Nanobody recognition of an Oceanospirillales tetratricopeptide repeat protein

Target, a tetratricopeptide repeat protein from Oceanospirillales: MSSIIFFFRQPGRLLSRWLLGVGLLALLAGCGSYQVSGGVSEGIDLAYQQYAEGDCVSTIQTLSRVERMLRSYRFLQPEVSLLRGLCLERQGYFVDAMETYNYIVTTFPQSEYAYRAKARLKVLSTQPAS

Starting nanobody, numbered sequentially along the chain: EVQLVESGGGLVQPGGSLRLSCAASGSTSGYLGMAWYRQAPGKGRELVAGIFNGGYIDYADSVKGRFTISRDNAKNTLYLQMNSLRPEDTAVYYCAFHQRPLFSHRLIEYWGQGTLVTVSS

Every structure and binding outcome here comes from prediction, and none has been measured.

Design 1. The swap D58W, in the nanobody's CDR2, replaces an aspartate that forms a salt bridge with target Arg74. It is predicted to destabilize the complex, so the starting sequence remains the running best. The variant cannot be placed on the target with confidence. Losing the charge pair, finding room for a bulky indole, or both could be responsible.

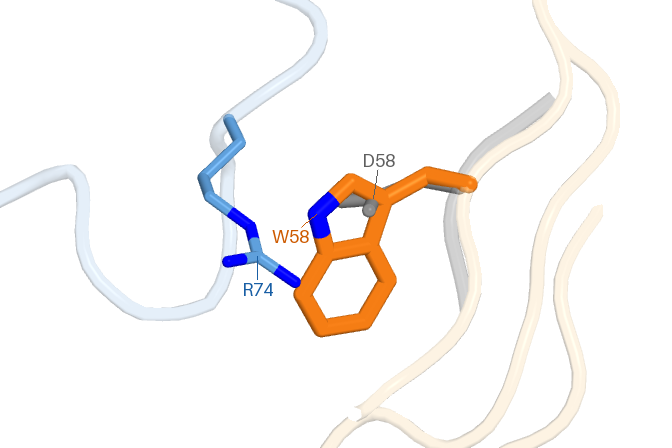
D58W overlaid on the earlier pose near Arg74, with the old side chain gray, the new one orange and the target blue. Dashes in these pictures mark polar contacts in a single prediction; a bond that most other predictions lack is treated as absent in the text.

Design 2. G54H adds a side chain in CDR2, where the glycine only grazes target Gln110. Predicted affinity is essentially unchanged, and the swap is not kept. His54 rests against target Glu112, but this contact at the edge of the site apparently earns no more than it costs.

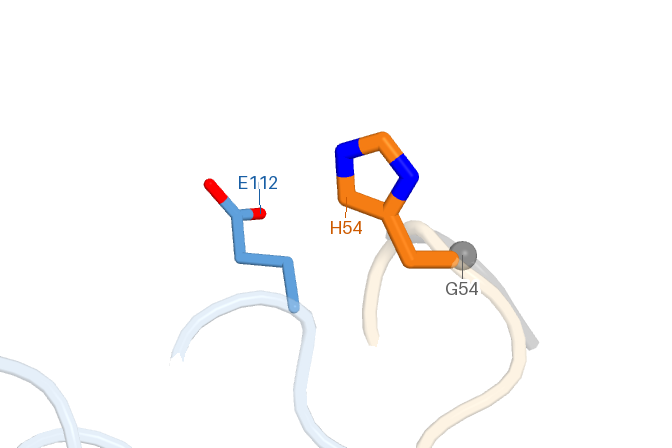
G54H beside target Glu112.

Design 3. G55V alters a CDR2 glycine that brushes target Gln110, while H98F alters a CDR3 histidine lying against target Phe75. The pair is predicted to boost binding and becomes the running best. Val55 still only brushes Gln110, but Phe98 meets both Tyr73 and Phe75. Nanobody Tyr37, Ile108 and Glu109 also gain contacts with target Ser72, Tyr34 and Ser37, respectively. A nonpolar ring plausibly suits this aromatic patch better than a polar imidazole, although neither swap is tested alone.

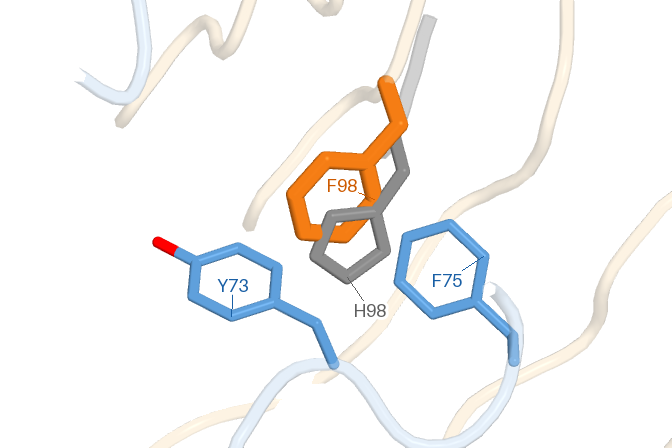
H98F with target Tyr73 and Phe75.

Design 4. Y56W enlarges a CDR2 ring that touches target Phe75 and Phe108. With it come two CDR3 swaps: S104T, at a serine without lasting target contact, and I108R, at an isoleucine against target Tyr34. The result is a predicted loss, and design 3 stands. Trp56 touches Phe75 and Gln110, Thr104 stays free, and Arg108 only skims Tyr34. Although nanobody Leu107 gains contact with target Ser41, the contacts do not single out a cause.

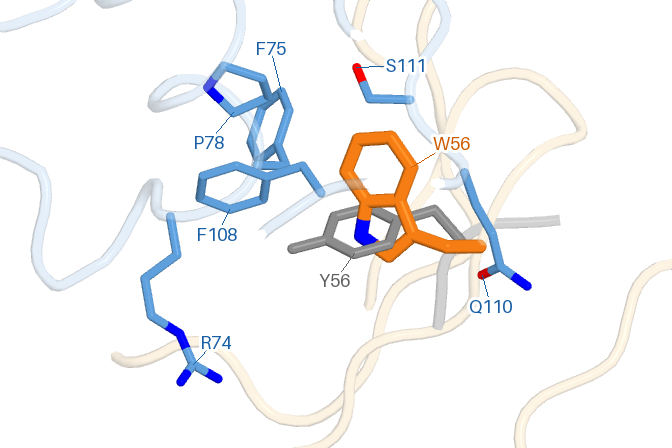
Y56W among target Phe75, Pro78, Phe108 and Gln110.

Design 5. F98R and R100D both alter CDR3, where Phe98 lies against target Tyr73 and Phe75 and Arg100 pairs with target Glu79. Predicted affinity is far lower, and both are discarded. No reliable binding arrangement emerges. In the earlier pose, the swaps would put a charge on the aromatic patch and face one carboxylate with another, and either could be costly.

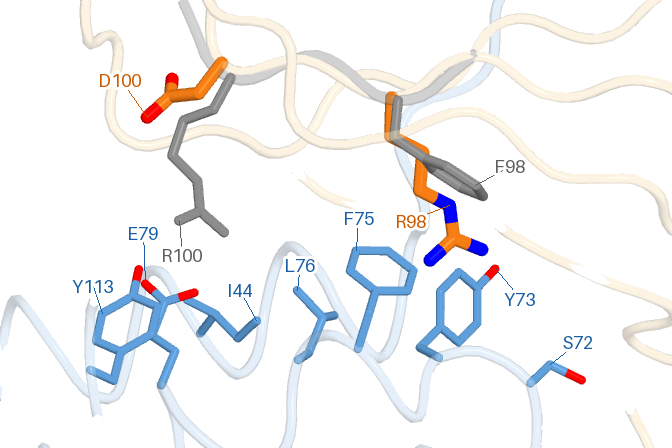
F98R and R100D overlaid on the earlier pose, near target Tyr73, Phe75 and Glu79.

Design 6. F52W in CDR2 is combined with F98I and Y110G in CDR3. Beforehand, Phe52 touches target Phe75, Phe98 touches Tyr73 and Phe75, and Tyr110 leans on target Tyr34. The combination is expected to hurt, leaving design 3 in place. The nanobody repositions, and its Leu107 reaches target Leu76. Trp52 and Ile98 both meet Phe75, but Ile98 misses Tyr73 and Gly110 holds nothing. Removing two aromatic contacts may explain the loss, though the larger ring at 52 could contribute.

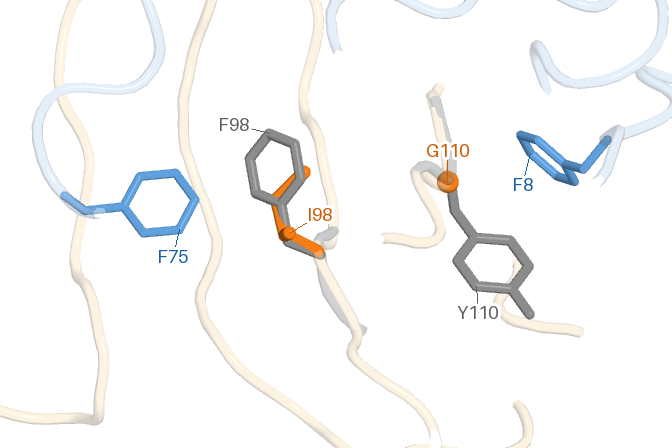
F98I and Y110G, with target Phe8 and Phe75.

Design 7. Y56W is made alone, at the CDR2 tyrosine that touches target Phe75 and Phe108. Predicted binding holds level, so the running best does not change. The indole keeps both contacts and extends to target Pro78, Gln110 and Ser111, showing that wider coverage need not raise predicted affinity. The loss in design 4 therefore probably involves its CDR3 swaps.

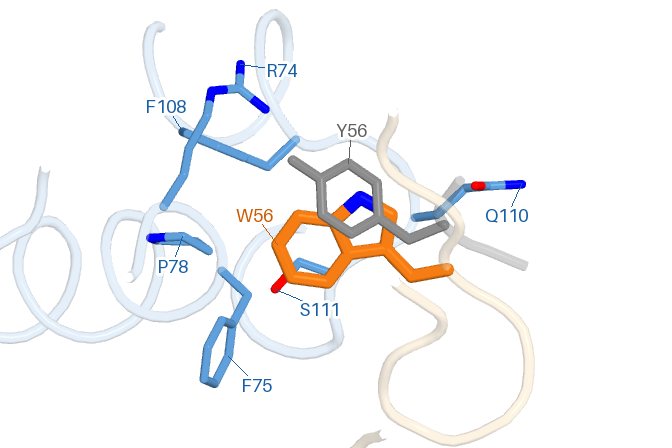
Y56W with target Phe75, Pro78, Phe108, Gln110 and Ser111.

Design 8. L32I changes a CDR1 leucine against target Phe75, N53G trims a CDR2 asparagine that grazes target Glu112, and Y56W again replaces the tyrosine on Phe75 and Phe108. Together they are predicted to stabilize the complex, and all three enter the running best. Ile32 keeps Phe75, Gly53 makes no lasting contact, and Trp56 spreads as in design 7. CDR3 gains contact with target Ser41 while giving up contacts with Tyr34 and Gln35. Since Y56W alone is neutral, the gain presumably needs L32I, N53G or both, perhaps to improve the fit around Phe75.

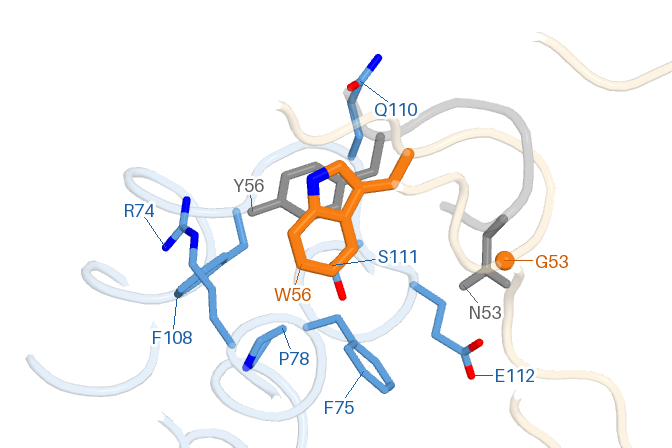
Y56W and N53G near target Phe75, Pro78, Phe108 and Glu112.

Design 9. V55G restores glycine where the CDR2 valine brushes target Gln110, and F103I and I108R change CDR3 residues that have no persistent target contact. This set is predicted to diminish binding and is dropped. Gly55 still brushes Gln110, and neither CDR3 replacement finds a partner. The nanobody settles differently: its framework residues Tyr37 and Arg45 each lose a contact with target Ser72, and Trp56 leaves target Pro78. Any harm thus seems indirect, perhaps arising through loop shape.

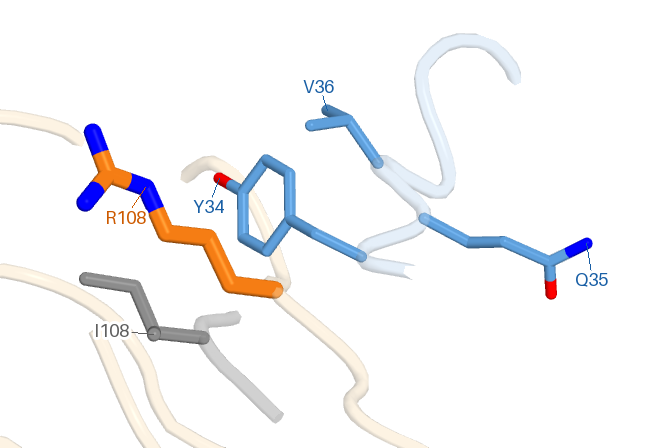
I108R near target Tyr34, Gln35 and Val36.

Design 10. S104T and I108R are paired in CDR3, where neither old residue holds the target steadily. Predicted affinity is lower, and design 8 remains the running best. In an altered pose, Thr104 stays free while Arg108 lies against target Tyr34 and hydrogen-bonds to it. Nanobody Arg106 gains a salt bridge with target Asp45, and Glu109 gains a backbone hydrogen bond with target Gln35. These added contacts do not explain the loss.

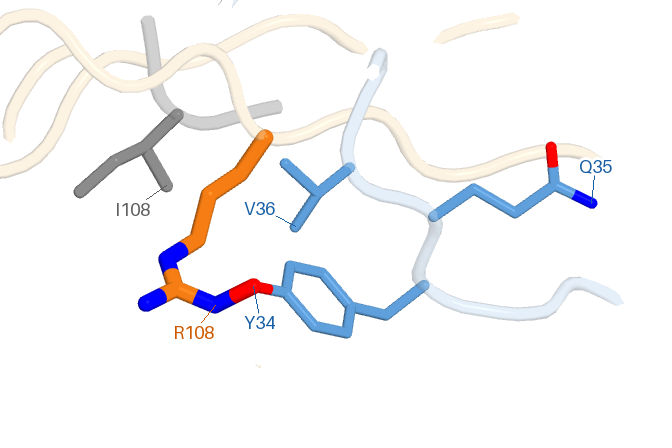
I108R alongside target Tyr34, Gln35 and Val36.

Design 11. V55G, at the CDR2 valine skimming target Gln110, is joined by P101S and I108R, at CDR3 positions without stable target contact. The outcome is a predicted gain, and this becomes the running best. The nanobody adjusts its position, yet none of the new residues engages the target steadily. This design differs from design 9 only in carrying Ser101 and retaining Phe103. Releasing the proline's backbone constraint may let CDR3 settle better, but the contacts cannot confirm that.

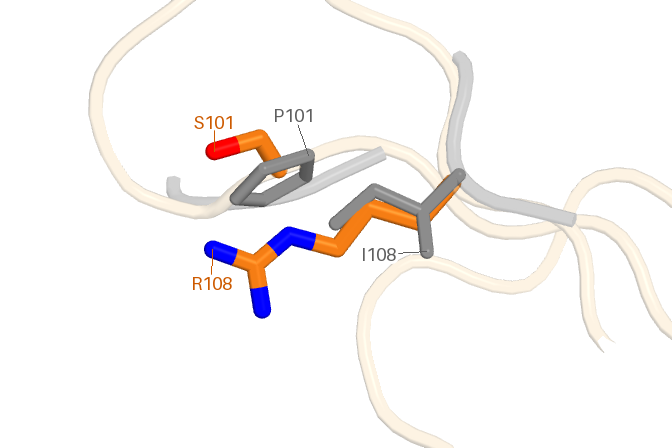
I108R and P101S, with no target residue close enough to be drawn.

Design 12. F52L in CDR2 and F98L in CDR3 replace two rings that touch target Phe75, the second also touching Tyr73. They are predicted to destabilize the complex severely, so design 11 stands. The modelled nanobody has no dependable placement. Leucine preserves hydrophobicity, which suggests that this patch also needs the size or flat face of a ring at one or both positions.

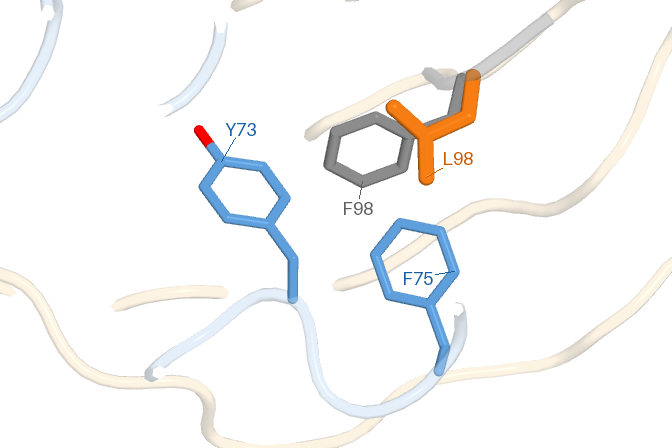
F98L overlaid on the earlier pose, beside target Tyr73 and Phe75.

Design 13. R100L and R106K replace two CDR3 arginines. Arg100 forms a salt bridge with target Glu79, while Arg106 lies along target Glu42 and Asp45 and pairs with Glu42. A large predicted loss follows, and neither swap is kept. The complex can no longer be modelled with confidence. Leucine cannot form a salt bridge, and lysine keeps the charge but offers fewer hydrogen bonds. Design 5 also removes Arg100, which makes that loss a likely cause, though never an isolated one.

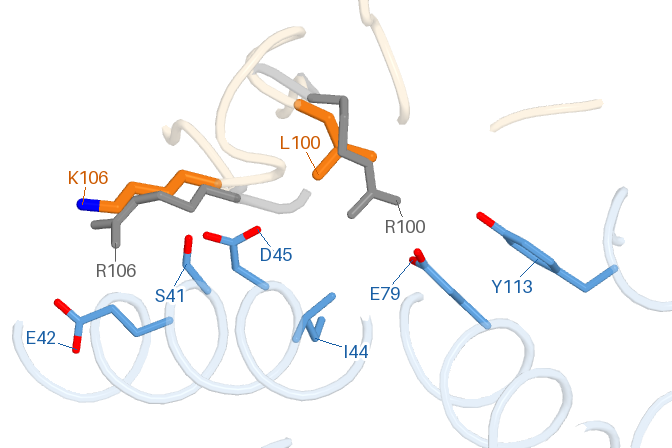
R106K and R100L overlaid on the earlier pose, near target Glu42, Asp45 and Glu79.

Design 14. S104H, R106W and L107I change the CDR3 stretch facing a target helix. There Ser104 grazes Asp45, Arg106 contacts Asp45 and pairs with Glu42, and Leu107 touches Ser41 and hydrogen-bonds to it through the backbone. The trio is expected to hurt and is set aside. His104 still only grazes Asp45. Trp106 lies against Asp45 and hydrogen-bonds to it, while Ile107 keeps the backbone bond and meets target Leu76. Giving up a positive charge beside two acids is a plausible cost.

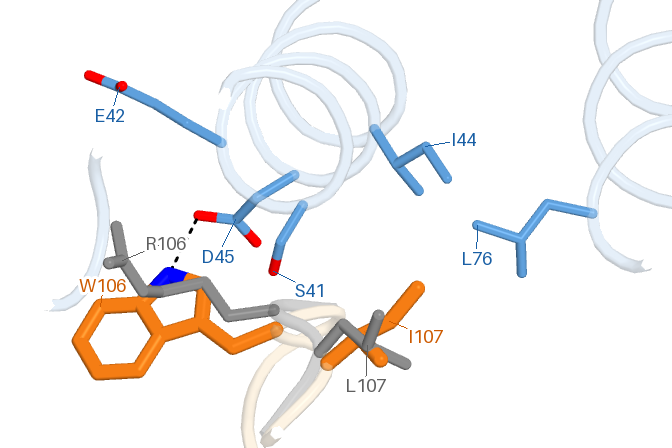
L107I and R106W with target Ser41, Glu42, Asp45 and Leu76.

Design 15. I32L restores leucine at the CDR1 position against target Phe75, and F98Y adds a hydroxyl to the CDR3 ring against Tyr73 and Phe75. The pair is predicted to diminish binding, and design 11 is retained. Tyr98 keeps both aromatic partners, but Leu32 makes only marginal contact with Phe75, and nanobody Trp56 loses target Ser111. A looser fit around Phe75 or a poorly accommodated hydroxyl could each account for the result.

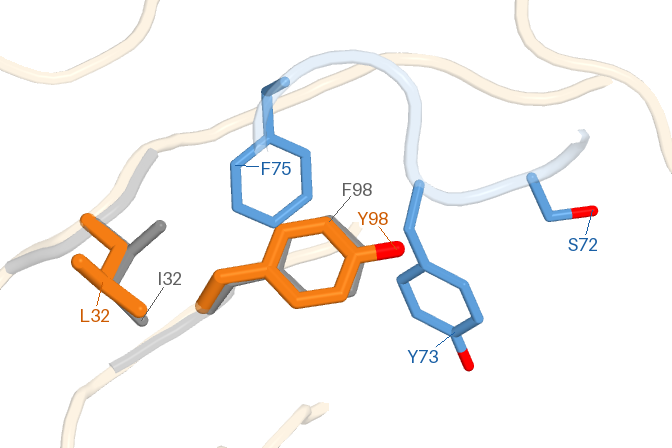
F98Y and I32L near target Ser72, Tyr73 and Phe75.

Design 16. L107I is made alone in CDR3, where the leucine touches target Ser41 and forms a backbone hydrogen bond with it. This swap is predicted to boost binding and joins the running best. Ile107 preserves the hydrogen bond, while its side chain now rests on target Leu76 instead of Ser41. A nonpolar partner probably suits it better. The loss in design 14 therefore seems to stem from S104H, R106W or their combination with this swap.

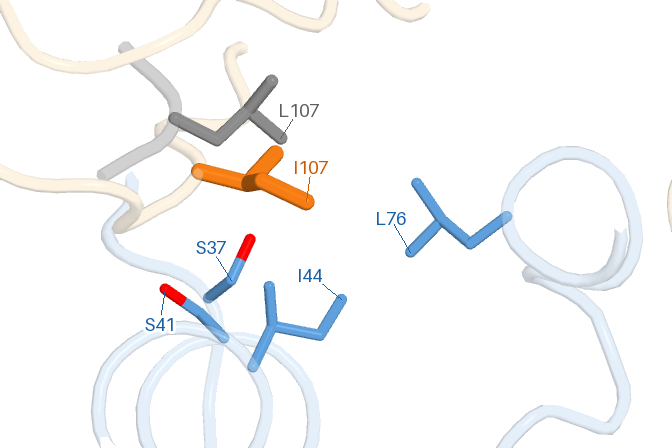
L107I among target Ser37, Ser41, Ile44 and Leu76.

Design 16 is the best overall, with a confidently modelled interface and predicted affinity far above that of the start. It carries L32I, N53G, Y56W, H98F, P101S, L107I and I108R.

Final nanobody: EVQLVESGGGLVQPGGSLRLSCAASGSTSGYIGMAWYRQAPGKGRELVAGIFGGGWIDYADSVKGRFTISRDNAKNTLYLQMNSLRPEDTAVYYCAFFQRSLFSHRIREYWGQGTLVTVSS

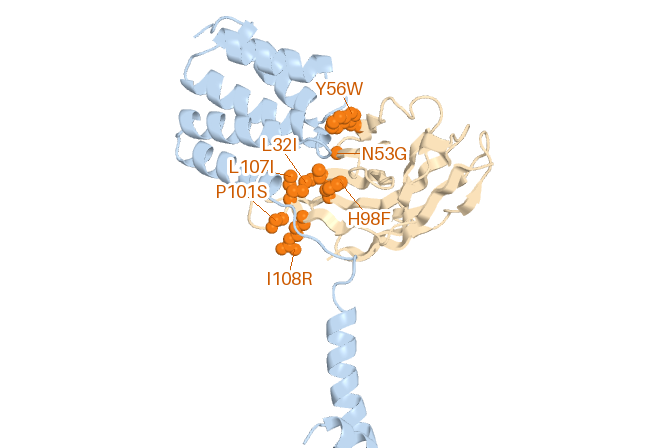
The final complex, with the target pale blue, the nanobody pale orange and side chains that differ from the start as orange spheres.

For this target, the predictions favor a nonpolar, largely aromatic enclosure around Phe75. Nanobody Ile32, Phe52, Trp56 and Phe98 provide it, with Phe98 also meeting target Tyr73. Every design that replaces Phe98 has lower predicted affinity, although each includes other swaps. Nearby, isoleucine is favored over leucine at 107, where it reaches target Leu76 and keeps a backbone hydrogen bond to Ser41. It is the only single swap to give a predicted gain.

Around that center, the predictions favor complementary charges: nanobody Asp58 for target Arg74, Arg100 for Glu79, and Arg106 for Glu42 and Asp45. Nanobody Tyr37 and Glu109 add hydrogen bonds to target Ser72 and Tyr73. Serine at 101 and arginine at 108 belong to a favored combination without gripping the target themselves. The predictions argue against breaking the salt bridges, trading the rings at 52 and 98 for aliphatic side chains, and assuming that extra contacts at the rim will strengthen binding.